# Reshaping a minibinder against a DsbA family protein

The starting design is a 64-residue minibinder that rests two helices against its target, a DsbA family protein.

Target sequence: MNDSSSARPAAVLDVWCELECADCRTALDDLRALRARYGDRLELRLRHFPLEKHKHAFAAAQAAEEAAEQGQAWPYIEAVLGRVEDLNRKGEPFLIEAARELGLDAEEFDTALIDGRHILIVDADQAEGKAIGVTGTPTYVIDGELLDGSKSQEGLRERIEEIADRLLAEQEA

Starting binder sequence: DDDDDDDDEEEEAYQELKREIQKVFRRLFLALRRLFAENGLFNEDVEEALRKIRRAFRRFMRQF

The two are predicted to dock like this:
Amino acid sequence: MNDSSSARPAAVLDVWCELECADCRTALDDLRALRARYGDRLELRLRHFPLEKHKHAFAAAQAAEEAAEQGQAWPYIEAVLGRVEDLNRKGEPFLIEAARELGLDAEEFDTALIDGRHILIVDADQAEGKAIGVTGTPTYVIDGELLDGSKSQEGLRERIEEIADRLLAEQEA
Amino acid sequence: DDDDDDDDEEEEAYQELKREIQKVFRRLFLALRRLFAENGLFNEDVEEALRKIRRAFRRFMRQF
């Protein structure tokens, strides 16, 4: 889920996460800070990595893709992550409720989840994450360096900034 | 919640089966759309037929 179409090469940060994971709420805070610091010079990509232990994570990832198709990816992601207990307790009905509360086409959400409209996108992301060594969420990847935030996110934004600053300096040279 | 490893494993297997079925259908549906588009045959009648196929698939999935 990318929000940039810049023609110039940018430093790229992949964030492997899923919406039934409370630790991924903190990842959004860090991403907002990184966006404020770097602007369009750092391309942020949200990559789906539904954890198998979280029953509704796969459906939530598909719902995030539907929200992106309807032009409201980030408000939807933030709404769901802000209410992870509701997702856990209610499951897919909550995903549709969240869409309705944001004024999105909730019937299209229900249709997309049943059809598996976005399931191949989510499946491909999960497979790639596993192939590169992602084992938990959130996990950050920048310049090929994997930074596992699933146990502690302390210091990871600073490490990301260190790498991004290096990459951007090299780009100018 | 605090229970039974066998029940959790069966539920996980069931959910994985549902996802695998969805993947099979999604691949088939996209292939059909591509074939009609590539051959200049994508029109209102084909779109309606594809909607009917999706609707039938949704009815099937709801039985799970």
């Amino acid at each position: 889920m990318n929000d940039s179409s810049s023609a110039r090469p940018a430093a790229v940060l992949d964030v492997w996460c899923e919406l039934e994971c409370a630790d991924c709420r903190t990842a959004l805070d860090d991403l907002r800070a990184l966006r404020a610091r770097y602007g369009d010079r750092l391309e942020l990509r949200l990559r789906h990595f539904p954890l198998e232990k979280h029953k509704h994570a796969f459906a939530a990832a598909q719902a995030a893709e539907e929200a992106a198709e309807q032009g409201q990816a980030w408000p939807y992601i933030e709404a769901v992550l802000g209410r992870v207990e509701d997702l856990n307790r209610k499951g897919e009905p909550f995903l549709i409720e969240a869409a309705r509360e944001l004024g999105l086409d909730a019937e299209e959400f229900d249709t997309a989840l049943i059809d598996g409209r976005h399931i191949l996108i989510v499946d491909a992301d999960q497979a790639e994450g596993k192939a590169i060594g992602v084992t938990g969420t959130p996990t950050y990847v920048i310049d090929g360096e994997l930074l596992d935030g699933s146990k502690s996110q302390e210091g990871l934004r600073e490490r990301i900034e260190e790498i991004a600053d290096r990459l951007l300096a090299e780009q100018e040279a | 919640d605090d229970d039974d490893d066998d029940d959790d494993e069966e539920e996980e297997a069931y959910q994985e089966l549902k996802r695998e079925i969805q993947k099979v259908f999604r691949r088939l549906f996209l292939a059909l759309r591509r074939l009609f588009a590539e051959n200049g045959l994508f029109n209102e009648d084909v779109e309606e037929a594809l909607r009917k196929i999706r609707r039938a698939f949704r009815r099937f999935m709801r039985q799970f």

Along the binder's first helix, Arg19, Gln22, Lys23, Arg26 and Arg27 cover a target patch that includes hydrophobic Phe58, Ile119 and Leu120 and acidic Asp123. From the second helix, Arg58 and Arg62 lie against target Ile114 and form salt bridges with Asp115 and Asp110, respectively. All structures and binding effects here are computed, and none of these binders has been made or assayed.

## Candidate 1

Changing glutamine 15 to methionine and arginine 19 to tyrosine gives a predicted gain. Tyr19 keeps arginine's contacts with target Phe58 and Ile119, adds packing against Ala59, and hydrogen-bonds to the backbone of Lys55 and Ala59. Met15 only grazes target Lys55 and His56, where glutamine has no steady contact. Elsewhere, binder Gln22 gains a hydrogen bond to target Gln62, and binder Arg27 a salt bridge to target Asp123.

A ring tipped with a hydroxyl plausibly suits this mix of hydrophobic side chains and exposed backbone, though neither edit is tried alone. Both carry forward.

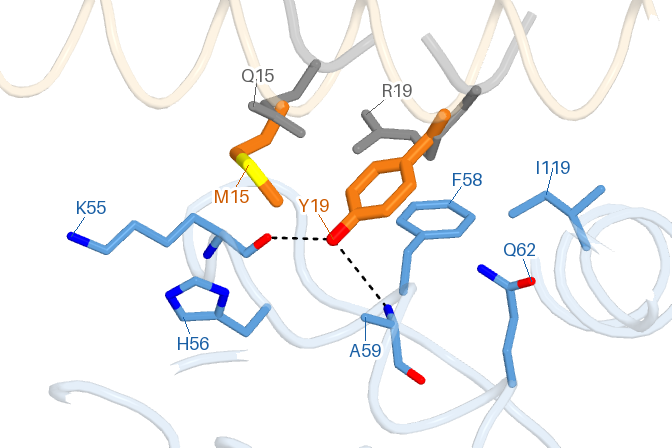
Arginine 19 to tyrosine and glutamine 15 to methionine near target Lys55, Phe58 and Ala59, with old side chains gray, new ones orange and target residues blue. Each close-up shows one of several predicted models, with close polar atoms joined by dashes; only those that persist from model to model count as bonds in the text.

## Candidate 2

With methionine 15 to phenylalanine, alanine 37 to lysine and aspartate 45 to alanine, the modelled interaction gets stronger. Phe15 settles against target Lys55 and His56, which methionine merely brushes. Binder positions 37 and 45 make no lasting target contact before or after, so the broad ring is the likeliest explanation, although indirect effects remain possible. All three edits join the best design so far.

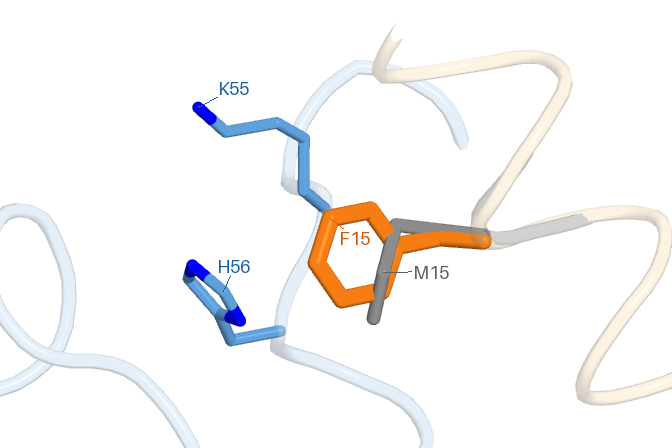
Methionine 15 to phenylalanine beside target Lys55 and His56.

## Candidate 3

This candidate combines tyrosine 19 to isoleucine, arginine 26 to glutamate and arginine 58 to valine, and ranks far lower. Of tyrosine's target partners, Ile19 retains only Phe58. Glu26 loses the hydrogen bond to the backbone of target Arg117, and Val58 gives up the salt bridge to target Asp115. The remaining packing apparently cannot cover these losses, and the edits are dropped.

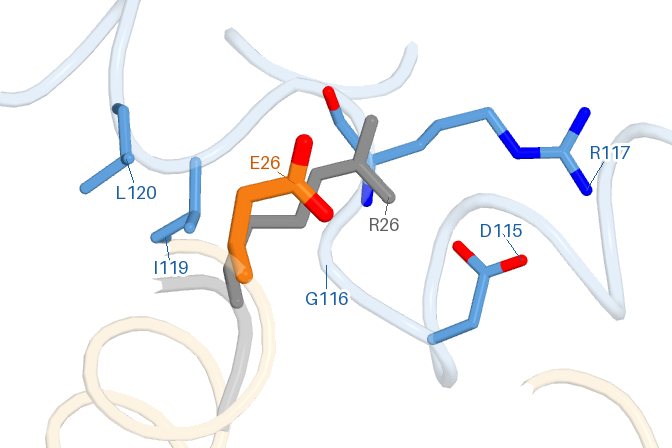
Arginine 26 to glutamate near target Arg117, Ile119 and Leu120.

## Candidate 4

Together, glutamate 11 to aspartate, tyrosine 19 to tryptophan and arginine 62 to leucine bring a predicted loss. Asp11 preserves a salt bridge with target Lys55. The bulkier Trp19, however, loses target Ile119 and the backbone hydrogen bond to Lys55, while neutral Leu62 cannot pair with target Asp110. Either loss could explain the result, and nothing is kept.

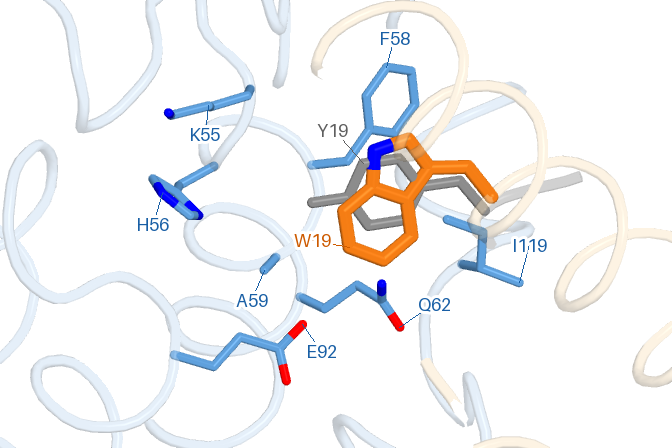
Tyrosine 19 to tryptophan among target Lys55, Phe58, Ala59 and Ile119.

## Candidate 5

Editing phenylalanine 15 to aspartate and lysine 18 to arginine is predicted to destabilize the complex greatly. Arg18 maintains lysine's salt bridge with target Glu92, but Asp15 scarcely reaches target Lys55 and leaves His56. Binder Tyr19 and Arg26 also lose some packing. A short acid seems a poor substitute for a ring, even beside a lysine. Both edits are discarded.

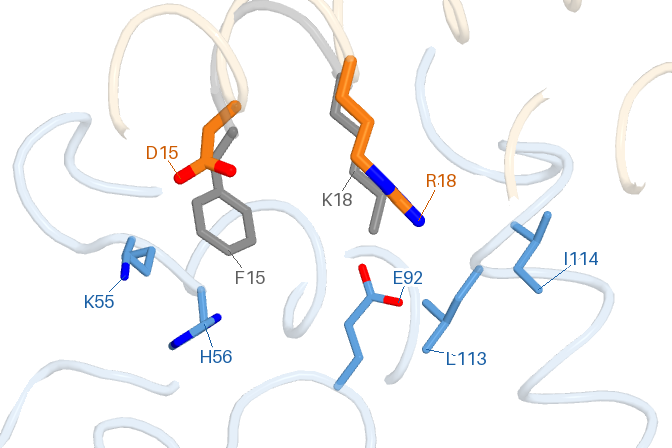
Phenylalanine 15 to aspartate and lysine 18 to arginine near target Lys55, His56 and Glu92.

## Candidate 6

After phenylalanine 15 to leucine, lysine 18 to leucine and tyrosine 19 to arginine, the modelled interaction gets much weaker. Leu15 loses target His56, Leu18 forfeits the salt bridge to target Glu92, and Arg19 lacks tyrosine's contacts with target Ala59 and the Lys55 backbone. The damage may be shared among these neighbours, and the best design so far stands.

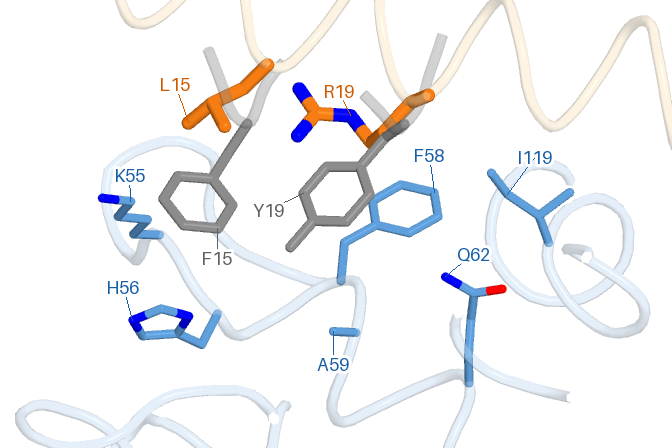
Tyrosine 19 to arginine and phenylalanine 15 to leucine facing target Lys55, His56 and Phe58.

## Candidate 7

Carrying glutamate 12 to histidine and arginine 26 to asparagine, this candidate outperforms the best design so far in silico. Whereas Glu12 only skims target Lys53, His12 hydrogen-bonds to the backbone of target Glu52 and leans on Lys55. Asn26 exchanges a backbone hydrogen bond at target Arg117 for bonds at Asp115 and Gly116, while staying against Ile119 and Leu120.

A short amide may fit this stretch of backbone well, and it removes a positive charge near target Arg117. The two contributions cannot be separated, and both edits carry forward.

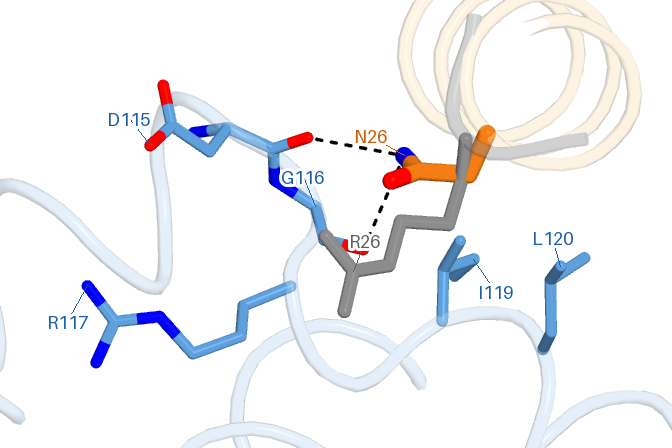
Arginine 26 to asparagine beside target Asp115, Gly116 and Arg117.

## Candidate 8

Glutamine 22 to histidine with lysine 23 to arginine produces a large predicted loss. The binder can no longer be placed reliably, so only the old contacts offer clues. Gln22 hydrogen-bonds to target Gln62 and the backbone of Leu113 and Ile114. Lys23 lies across target Phe58, Ile119 and Leu120 and pairs with Asp123. Bulkier groups may not reproduce that geometry. Neither edit is retained.

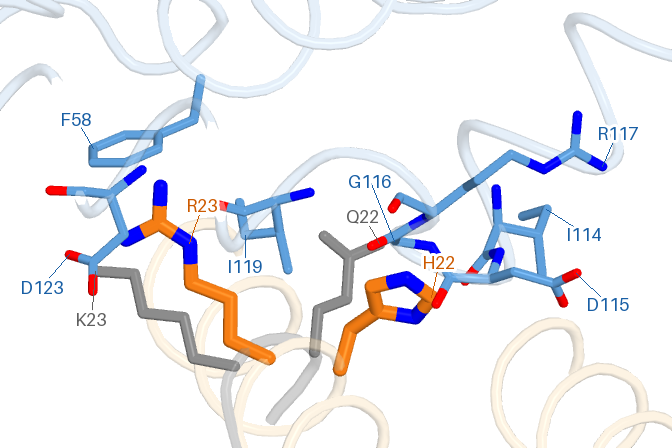
Glutamine 22 to histidine and lysine 23 to arginine, overlaid on the earlier design's pose near target Phe58, Ile114 and Asp123.

## Candidate 9

With lysine 18 to glutamate and asparagine 26 to isoleucine, the design ranks far lower. Its position on the target is uncertain. Glu18 would bring a like charge toward target Glu92, and the Ile26 side chain cannot supply asparagine's hydrogen bonds to the target backbone. Both are plausible causes, and both edits are dropped.

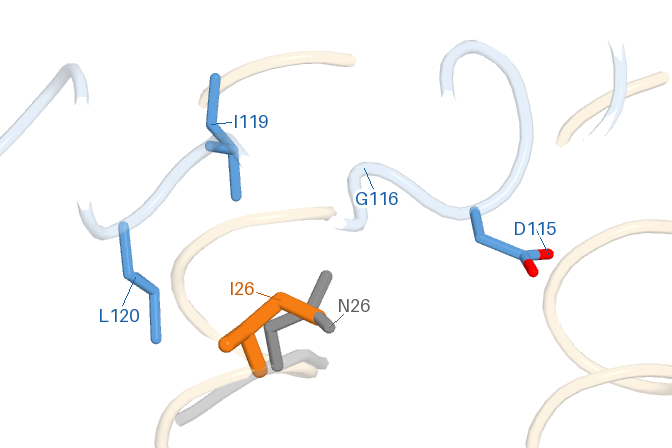
Asparagine 26 to isoleucine, superimposed on the earlier design's pose beside target Asp115, Gly116 and Leu120.

## Candidate 10

A candidate with phenylalanine 15 to methionine and arginine 58 to isoleucine underperforms in silico. Met15 makes only glancing contact where the ring rests on target Lys55 and His56. Ile58 touches target Ile114 and Asp115 but loses Thr111 and the Asp115 salt bridge. This fits a preference for a ring at binder position 15 and a positive charge at 58, both of which stay.

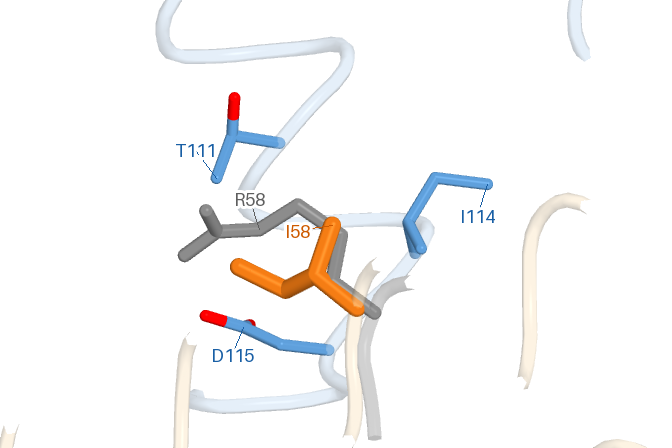
Arginine 58 to isoleucine near target Thr111, Ile114 and Asp115.

## Candidate 11

Changing lysine 18 to leucine and arginine 27 to isoleucine makes the modelled interaction weaker. Ile27 still meets target Leu120, but the salt bridges to target Glu92 and Asp123 disappear, and Leu18 finds no steady partner. Hydrophobic side chains seem to offer these acids little, and the edits are set aside.

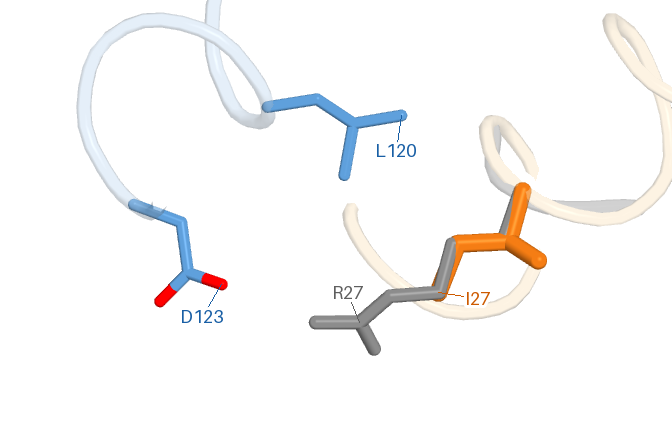
Arginine 27 to isoleucine beside target Leu120 and Asp123.

## Candidate 12

The combination of glutamine 22 to histidine, lysine 23 to arginine and alanine 56 to aspartate ranks far lower. As in candidate 8, no dependable arrangement emerges. Binder Ala56 has no stable target contact to begin with, and an acid there does not rescue the other two edits. The best design so far is unchanged.

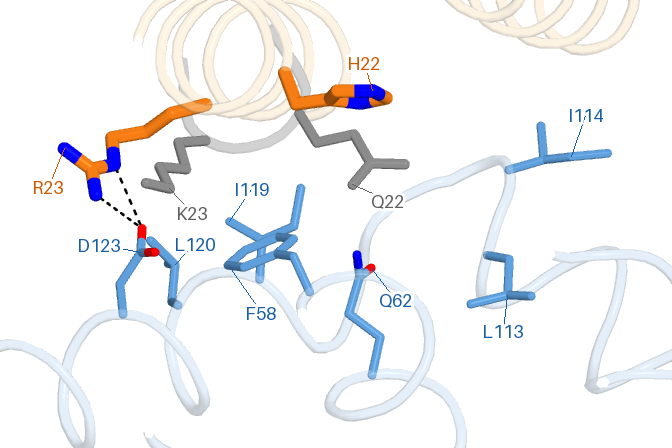
Glutamine 22 to histidine and lysine 23 to arginine with target Gln62, Ile114, Ile119 and Asp123.

## Candidate 13

Pairing lysine 23 to arginine with leucine 30 to arginine is predicted to destabilize the complex severely. The new contacts are too uncertain to read. Arg23 keeps the charge but may not fit lysine's path to target Asp123, while Arg30 adds charge where leucine lightly touches target Leu120. Neither carries forward.

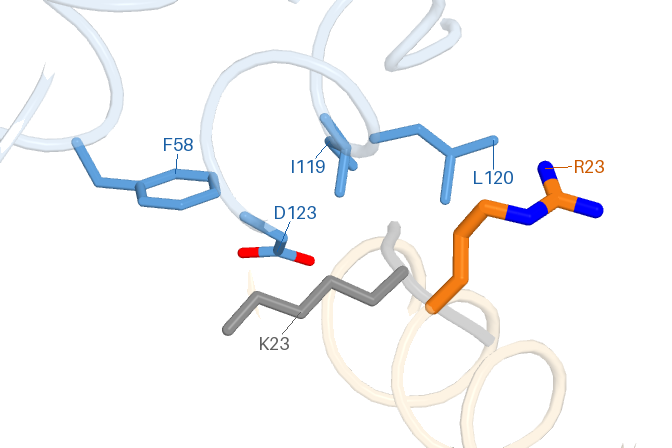
Lysine 23 to arginine among target Phe58, Ile119, Leu120 and Asp123.

## Candidate 14

Glutamine 22 to histidine plus leucine 30 to arginine gives a large predicted loss. Again the binder has no trustworthy placement, and the edits are discarded. Every pairing of His22, Arg23 and Arg30 in the binder has now fared badly, so no single edit explains all these results. Disrupting Gln22's hydrogen bonds is one possible cause here.

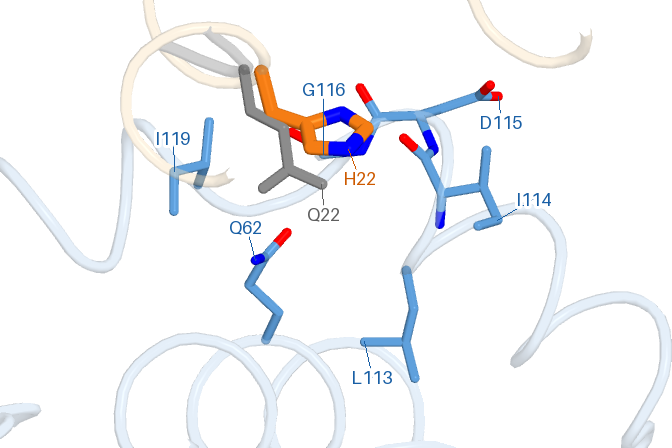
Glutamine 22 to histidine, laid over the earlier design's pose near target Gln62, Leu113 and Ile114.

## Candidate 15

With tyrosine 19 to phenylalanine, lysine 23 to serine and arginine 27 to leucine, the modelled interaction gets far weaker. No reliable structure shows why, but chemistry suggests reasons. Phe19 lacks the hydroxyl that can bond to the backbone of target Lys55, and the other edits remove both positive partners of target Asp123. None is kept.

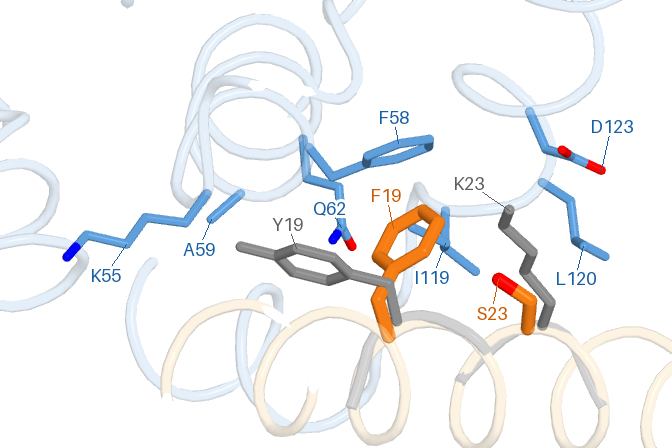
Tyrosine 19 to phenylalanine and lysine 23 to serine, placed on the earlier design's pose near target Lys55, Phe58 and Asp123.

## Candidate 16

This candidate changes arginine 27 to isoleucine and phenylalanine 42 to aspartate, and underperforms in silico by a wide margin. Ile27 keeps target Leu120 but loses the Asp123 salt bridge. Binder His12 and Tyr19 also lose their hydrogen bonds to the target backbone. Position 42, in a binder loop, has no steady target contact in either form, so any effect is probably indirect, perhaps through the binder's fold. Both edits are dropped.

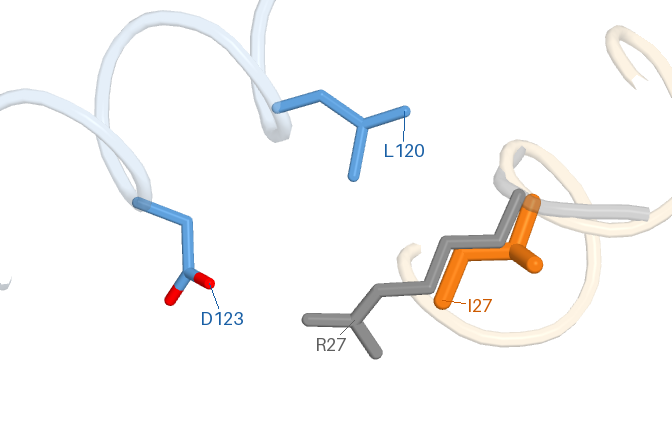
Arginine 27 to isoleucine facing target Leu120 and Asp123.

## What this target wants from a binder

Candidate 7 is the best design overall, ranking far higher than the start with a confidently predicted interface. It carries His12, Phe15, Tyr19, Asn26, Lys37 and Ala45.

Final binder sequence: DDDDDDDDEEEHAYFELKYEIQKVFNRLFLALRRLFKENGLFNEAVEEALRKIRRAFRRFMRQF

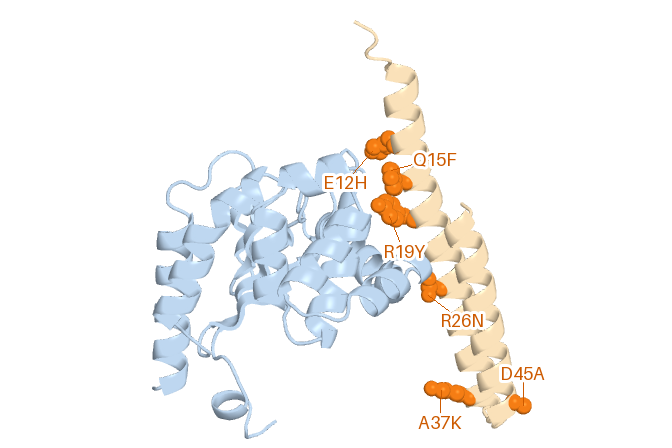
The whole final complex, with the target pale blue, the binder pale orange and side chains that differ from the start as orange spheres.

Because edits always come in groups, preferences at single positions are inferences. On the binder's first helix, the predictions favor phenylalanine at 15, against target Lys55 and His56, and tyrosine at 19, where it can both cover the target's Phe58 patch and bond to backbone. They also favor polar side chains that reach exposed target backbone: histidine at 12, glutamine at 22 and asparagine at 26.

Around these, the predictions favor complementary charges. Binder Lys18 pairs with target Glu92, binder Lys23 and Arg27 with target Asp123, and the second helix's Arg58 and Arg62 with target Asp115 and Asp110. They disfavor trading those salt bridges for hydrophobic contact, replacing either ring, combining bulkier residues at binder positions 22, 23 and 30, and possibly putting an acid in place of binder Phe42. Even a conservative edit deserves caution where one side chain supplies both packing and a polar bond.